# Binder replacements against a MoaD/ThiS family protein

The target is a MoaD/ThiS family protein from a Bacillota bacterium.

Target sequence: MARIVLHLTLRKHAEEKEIELSLQEPMPLLGFLASRQIPADQVGLVVRNGRWEDKNTCLIHNDDRIELFPFLQGG

Starting minibinder: SPMLERAAIRLVKSPEAIRRLAELDPDAGQMARDMLSVSRSAERSGDPHIAAYLLRMTRSFIARFPDIVPEVIREVLGNQ

The two are predicted to dock like this:
């Protein structure tokens, strides 16, 4: 199963901080976000299996661990 | 303060520090755990996008918890 971990303020979009998916074929990350009503413009960093991924081209594979971090403004 | 930023990044690598942050404010503890995760990814990958995010995250952490972060730094790191 794929595991999608929501960090920081992104957690407000789900009851569980970790979402599990059983995938028969790769799913676009943007499609997943839309299906869960998670605003893609609030996602600032995507780490797939410990490596950076561009959120606009990221595909979720079965057995992936994907960590999503919010877009941080200011600082 | 670049010195405070460097100290905060070092701080979140300490389990004692994360425990103290969480005792003072659960949100600070959680943000520190998230920072540790990003820090590990940055070190493992060498990816500049992750490193840049960690820096922005560190600045946000300090700004959001302006009394707690320096206090725990002094408590845990200042007595080295």
């Amino acid at each position: 199963m794929a595991r999608i971990v929501l960090h920081l303020t992104l957690r407000k979009h789900a009851e569980e901080k970790e979402i599990e998916l059983s995938l028969q074929e790769p799913m676009p990350l943007l499609g997943f976000l839309a299906s869960r009503q998670i605003p893609a413009d609030q996602v600032g960093l995507v780490v797939r299996n410990g490596r950076w991924e561009d959120k606009n081209t990221c595909l979720i594979h079965n057995d992936d661990r994907i960590e999503l971090f919010p877009f941080l403004q200011g600082g | 303060s670049p010195m405070l930023e460097r100290a905060a990044i070092r701080l979140v690598k300490s389990p004692e520090a994360i425990r103290r942050l969480a005792e003072l404010d659960p949100d600070a503890g959680q943000m520190a755990r998230d920072m540790l995760s990003v820090s590990r990814s940055a070190e493992r990958s060498g990816d500049p996008h992750i490193a840049a995010y960690l820096l922005r995250m560190t600045r946000s952490f300090i700004a959001r918890f302006p009394d707690i972060v320096p206090e725990v730094i002094r408590e845990v790191l200042g007595n080295q």

All structures and binding outcomes here come from prediction, and none has been measured.

1. What does D34L/Y53M, in helices 3 and 4 of the binder, do to the starting design? The calculation strongly disfavors it, so the starting design remains the template, the best design yet and the basis for the next step. Binder D34 hydrogen-bonds to target H7 and the backbone of target L8. Binder Y53 rests against target L45, F69 and L72 and hydrogen-bonds to the backbone of target P70. The variant cannot be placed reliably. Leucine and methionine both lack the groups that made those bonds, so either replacement could be responsible.

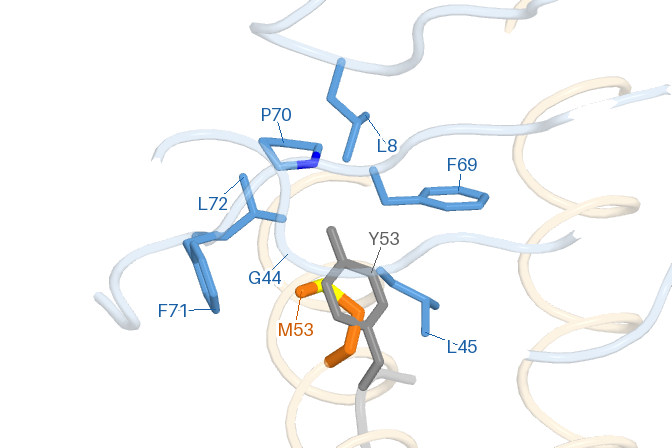
Y53M, with the old side chain in gray, the new one in orange and target residues, including L45, F69, P70 and L72, in blue. These views use one predicted model apiece and draw its polar contacts as dashes; the description keeps to bonds found in a majority of the models.

2. How does the binder fare with D47Y/R59Q? The modelled interface deteriorates, and the template stays. Binder D47, in the loop between helices 3 and 4, lies against target W52, while binder R59 in helix 4 only grazes target G75. The variant's position on the target is uncertain. A bulky tyrosine may fit poorly beside the tryptophan, although the paired replacements cannot be judged separately.

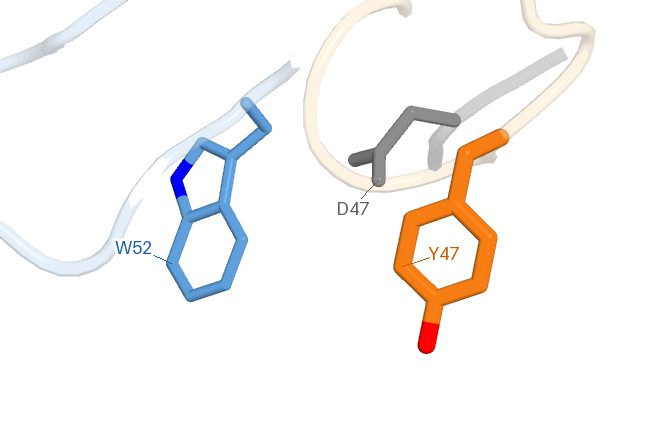
D47Y, overlaid on the template's pose, beside target W52.

3. What follows from R59E alone? The calculation is essentially indifferent, and the template is kept. Glutamate brushes target G75 just as arginine did. Since reversing the charge changes so little, this position appears peripheral, which points to D47Y as the likelier problem in step 2.

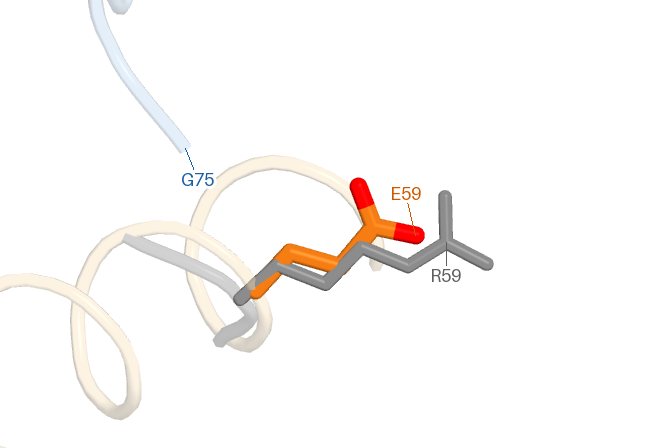
R59E near target G75.

4. What is the effect of Y53R in helix 4? The modelled interface deteriorates sharply, leaving the template unchanged. The tyrosine ring covered target L45, F69 and L72, but with arginine no dependable binding arrangement emerges. Arginine can donate hydrogen bonds, yet a flexible, charged side chain is probably a poor match for this nonpolar patch.

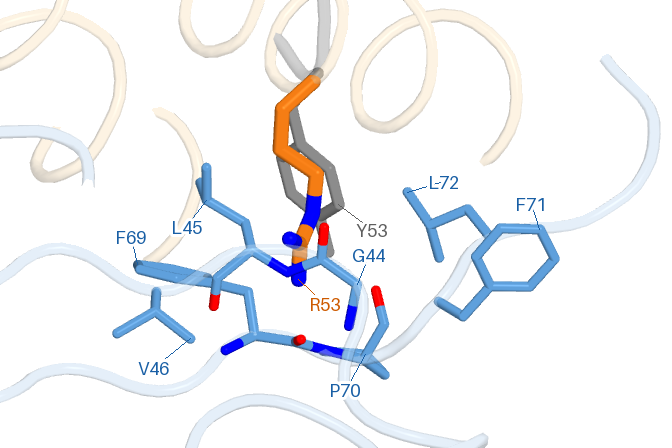
Y53R, overlaid on the template's pose, among target L45, F69, P70 and L72.

5. How does M31F/R44Q, both in helix 3, compare? It is favored by the calculation and becomes the template. Binder F31 leans on target L8 as methionine did, and a rigid aromatic ring may cover that leucine better. Neither arginine nor glutamine at binder position 44 holds a steady target contact at this stage. The contacts therefore do not reveal which replacement supplies the gain.

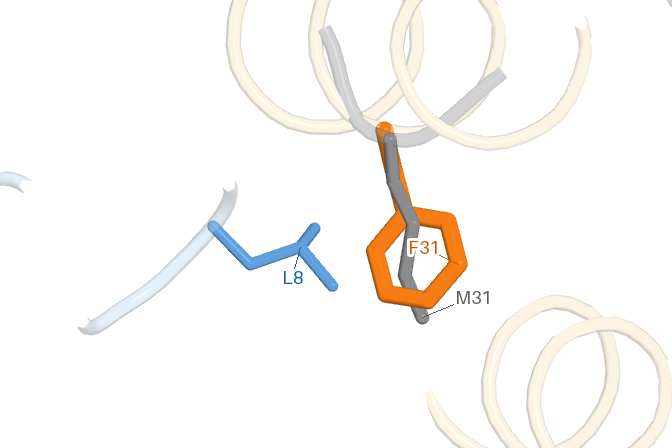
M31F beside target L8.

6. What happens with D34N in helix 3? It is heavily disfavored by the calculation and is dropped. In the current template, binder D34 forms a salt bridge with target R11 in addition to its hydrogen bonds. Asparagine keeps the bond to target H7 but loses the salt bridge and the contacts with target L8, including the backbone bond. Binder I50 also parts from target V47, and binder M57 from target L8. Because the two side chains are nearly the same size, the charged carboxylate seems to be what matters.

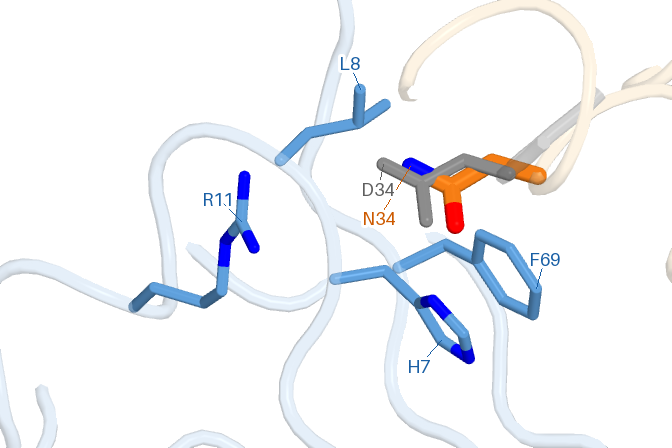
D34N with target H7, L8, R11 and F69.

7. Where does Y53E lead? The modelled interface deteriorates greatly, and the template stands. The tyrosine's contacts with target L45, F69, P70 and L72 give way to a complex the prediction cannot settle. Glutamate would bring a charge onto a hydrophobic surface, and it cannot donate a hydrogen bond to the backbone carbonyl of target P70.

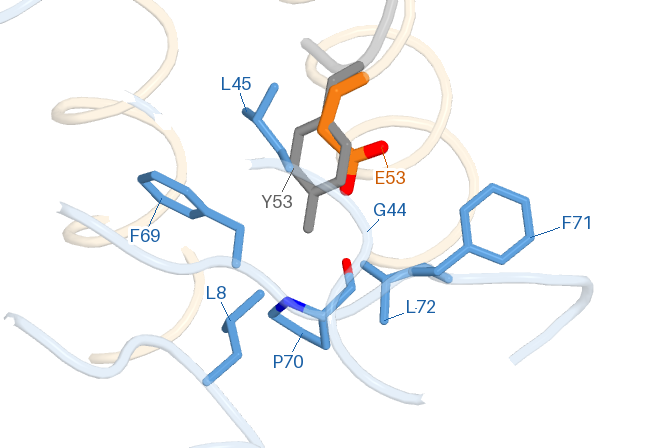
Y53E among target L45, F69, P70 and L72.

8. How does the loop respond to D47R? The calculation strongly disfavors the variant, which is set aside. Aspartate sat against target W52, whereas the arginine version has no trustworthy placement. A positive charge near target R51 could be unwelcome, but neutral tyrosine also featured in a loss in step 2. Size, or aspartate's ability to shape a loop leading into a helix, would account for both results.

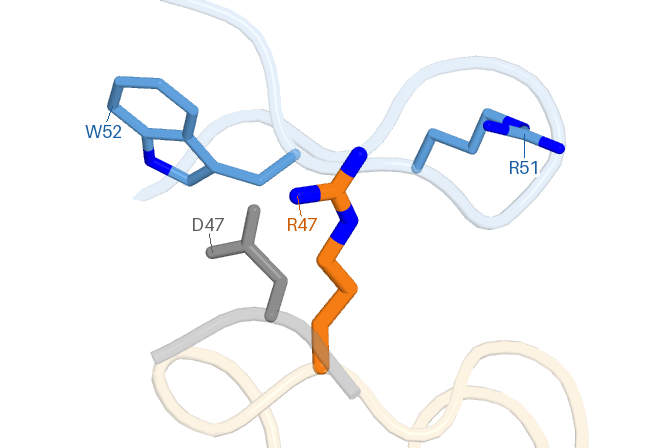
D47R near target R51 and W52.

9. What comes of F31H/H49R, in helices 3 and 4? The modelled interface deteriorates, so neither replacement is carried forward. Binder H31 still meets target L8, and binder R49 still meets target W52. Elsewhere, binder S41 gains contact with target G50 and binder Y53 with target P70, while binder I50 loses target V47. Histidine is more polar than phenylalanine and may suit the leucine less well, but the replacement at position 49 could equally contribute.

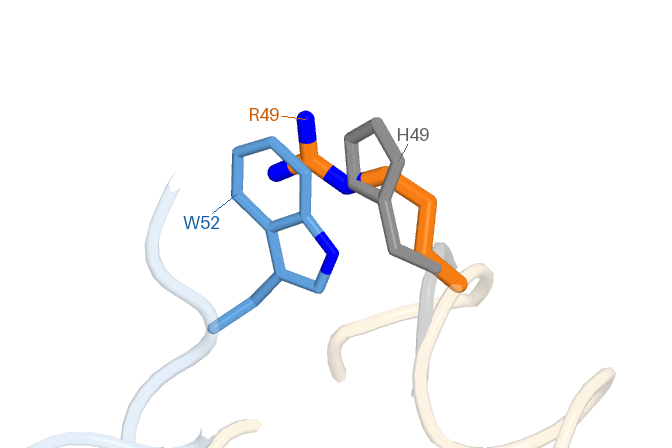
H49R beside target W52.

10. What does the calculation make of V38M/R59L? The pair is strongly disfavored, and the template is retained. Binder V38, in helix 3, touches target F69, and binder R59 only skims target G75. With both replaced, the binding geometry becomes unreliable. Position 59 tolerated glutamate in step 3, so crowding by the longer methionine is the likelier explanation, though it is not tested alone.

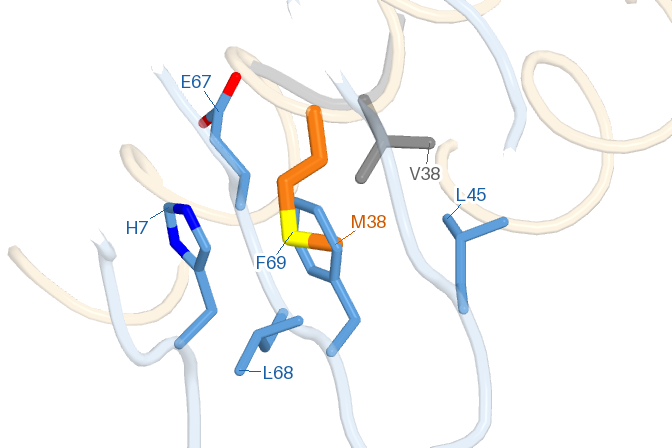
V38M, overlaid on the template's pose, near target H7, L45, E67 and F69.

11. How does D34H/M57F turn out? The modelled interface deteriorates severely, and both replacements are discarded. Binder D34 engaged target H7, L8 and R11, while binder M57 in helix 4 lay against target L8 and L72. The variant yields no credible complex. Histidine removes the negative charge that appeared important in step 6, and a rigid phenylalanine may also fit less easily than methionine.

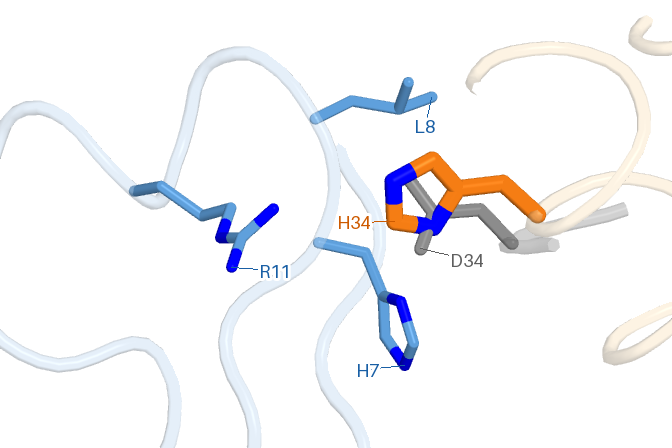
D34H with target H7, L8 and R11.

12. What results from Y53I? It is strongly disfavored by the calculation, and the template holds. The binder can no longer be positioned with confidence. Isoleucine is hydrophobic, but it is short and branched and has no hydroxyl. It presumably can neither span target L45, F69 and L72 nor replace the bond to target P70, so nonpolar character alone seems insufficient here.

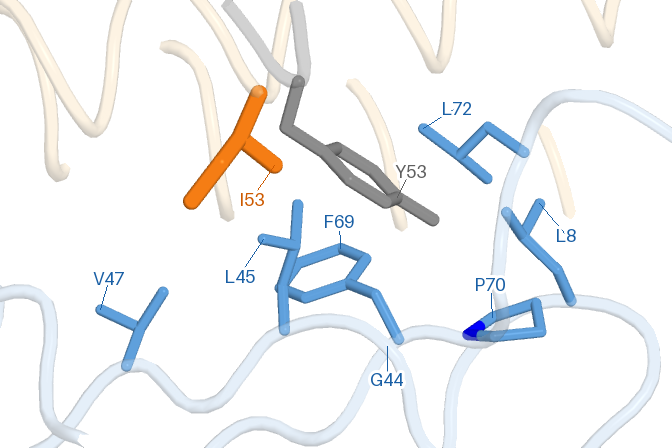
Y53I among target L45, F69, P70 and L72.

13. What about S41N in helix 3? The modelled interface is about as good as before, and the replacement is not adopted. Serine made only glancing contact with target V47, G50 and E67. Asparagine settles against target V47 and hydrogen-bonds to target E67. Added contacts need not bring a gain, perhaps because a new hydrogen bond merely replaces one with water.

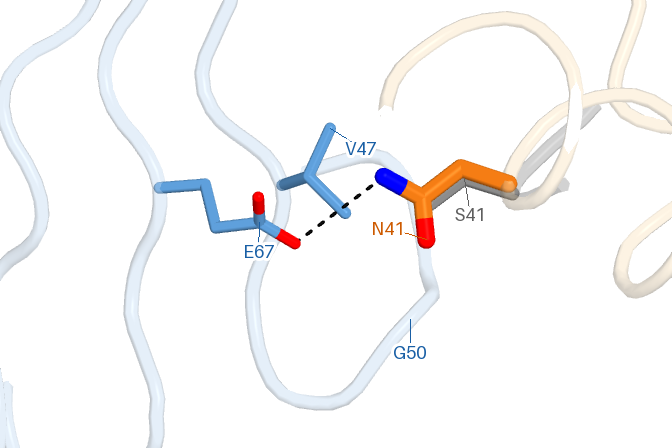
S41N near target V47, G50 and E67.

14. What effect does R33E have in helix 3? The modelled interface improves, and this variant becomes the template. Neither side chain maintains contact with the target, so direct contacts do not explain the result. A longer-range charge effect or a change within the binder's own helix is possible.

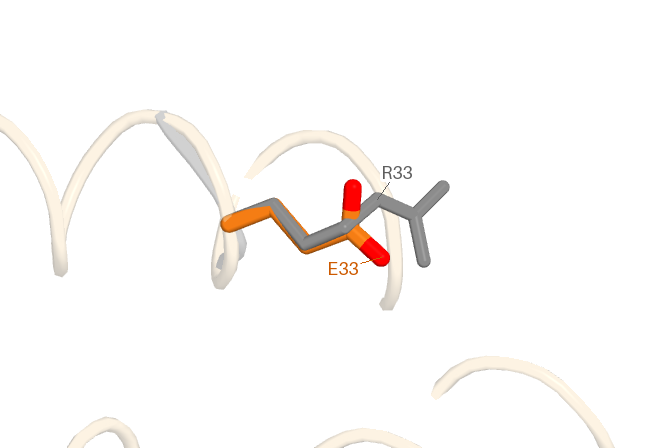
R33E, with no target residue close enough to be drawn.

15. How does the design change with V38A/N79E? It is strongly favored by the calculation and takes over as the template. Binder A38 keeps the contact with target F69, and binder M57 now reaches that ring too. Position 79, in the binder's tail, has no lasting target contact before or after. The smaller alanine may let the helices sit closer to the target, consistent with the loss when methionine occupied position 38, but a contribution from N79E cannot be excluded.

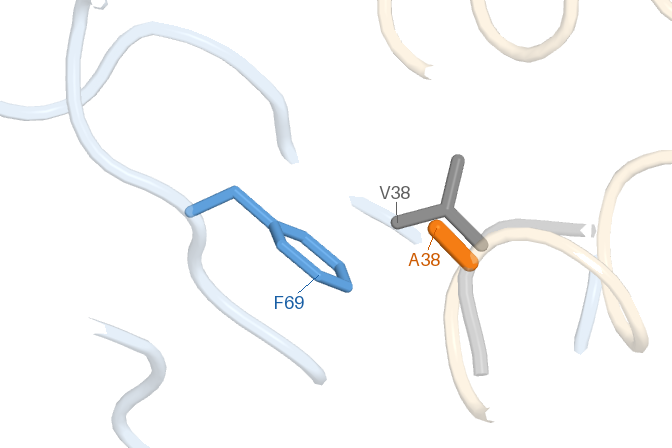
V38A beside target F69.

16. What is the verdict on E33M/Y53F? The modelled interface deteriorates, and the template is left as it is. Binder F53 preserves the ring contacts with target L45, F69, P70 and L72, but without a hydroxyl it loses the bond to the target P70 backbone. Binder position 33 stays clear of the target while giving up the glutamate favored in step 14. Both replacements may carry a cost, though the ring appears to preserve what the other side chains tried at position 53 could not.

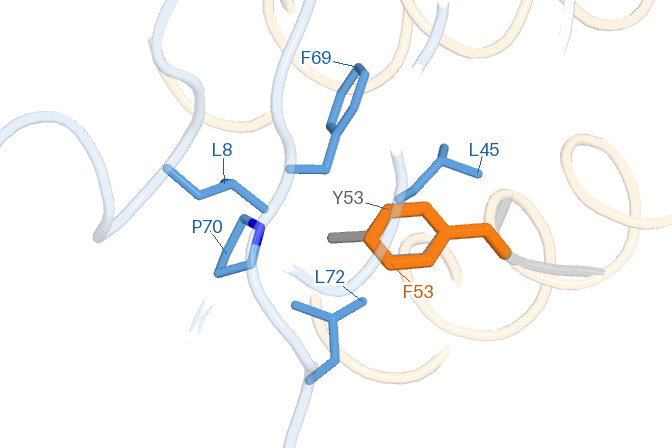
Y53F with target L8, L45, F69, P70 and L72.

17. How does I50M in helix 4 perform? The calculation disfavors it by a wide margin, and it is not kept. Methionine touches target V47, R51 and W52 just as isoleucine did, although binder S45 loses its contact with target R51. That small difference hardly explains so large a drop. The branched, less flexible isoleucine may hold this part of the interface in shape better.

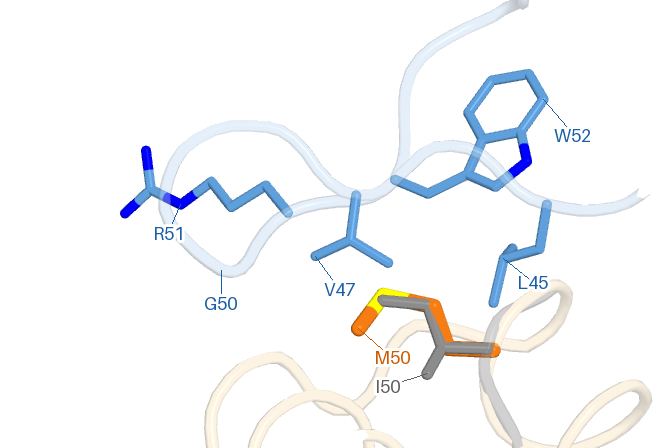
I50M near target V47, R51 and W52.

18. What does S37D do in helix 3? The modelled interface deteriorates substantially, so the template is unchanged. Serine sat lightly beside target H7, E67 and F69. Aspartate presses against target H7 and brings its negative charge close to target E67, making repulsion the probable cause.

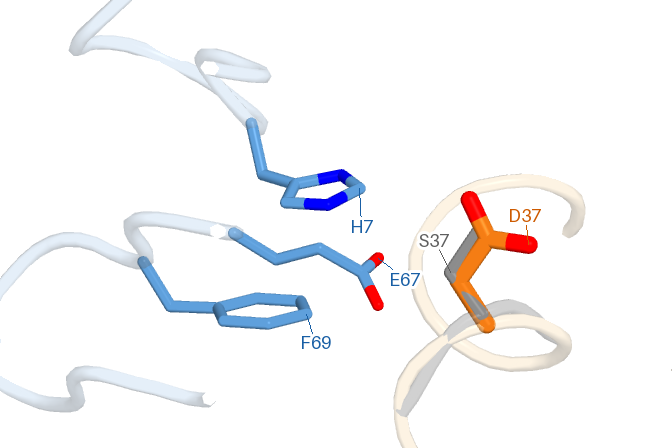
S37D near target H7, E67 and F69.

The best design overall is the template from step 15, which carries M31F/R33E/V38A/R44Q/N79E. The calculation strongly favors it over the starting design and predicts its interface with confidence.

Final sequence: SPMLERAAIRLVKSPEAIRRLAELDPDAGQFAEDMLSASRSAEQSGDPHIAAYLLRMTRSFIARFPDIVPEVIREVLGEQ

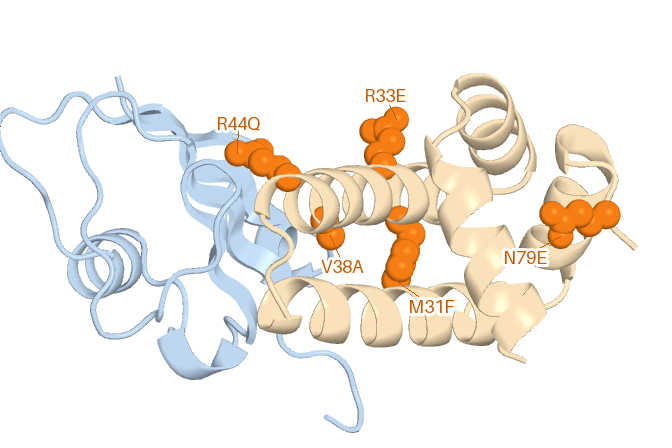
The final complex, with the target in pale blue, the binder in pale orange and side chains that differ from the start as orange spheres.

Against this target, the predictions favor a binder built around D34 and Y53. The aspartate supplies a compact negative group for target H7, R11 and the L8 backbone. The tyrosine supplies a ring for target L45, F69 and L72 and a hydroxyl for the P70 backbone. Around them, nonpolar binder F31 and M57 cover target L8, and a small A38 joins M57 against target F69, although these positions were only changed in pairs. At the target's V47, R51 and W52 surface, the predictions favor branched I50 and short D47 on the binder, with H49 alongside. Binder Q44, S41 and S45 line the target's N49 to R51 stretch in the final model, with Q44 hydrogen-bonding to the N49 backbone. Glutamate is favored at binder position 33 without a direct contact, while positions 41 and 59 tolerate the single replacements tried.

The predictions argue against removing the charge at binder position 34, losing the ring at 53, using methionine at 50 or placing an acid at 37 beside target E67. Long or bulky side chains at 47, and probably at 38, are also best avoided.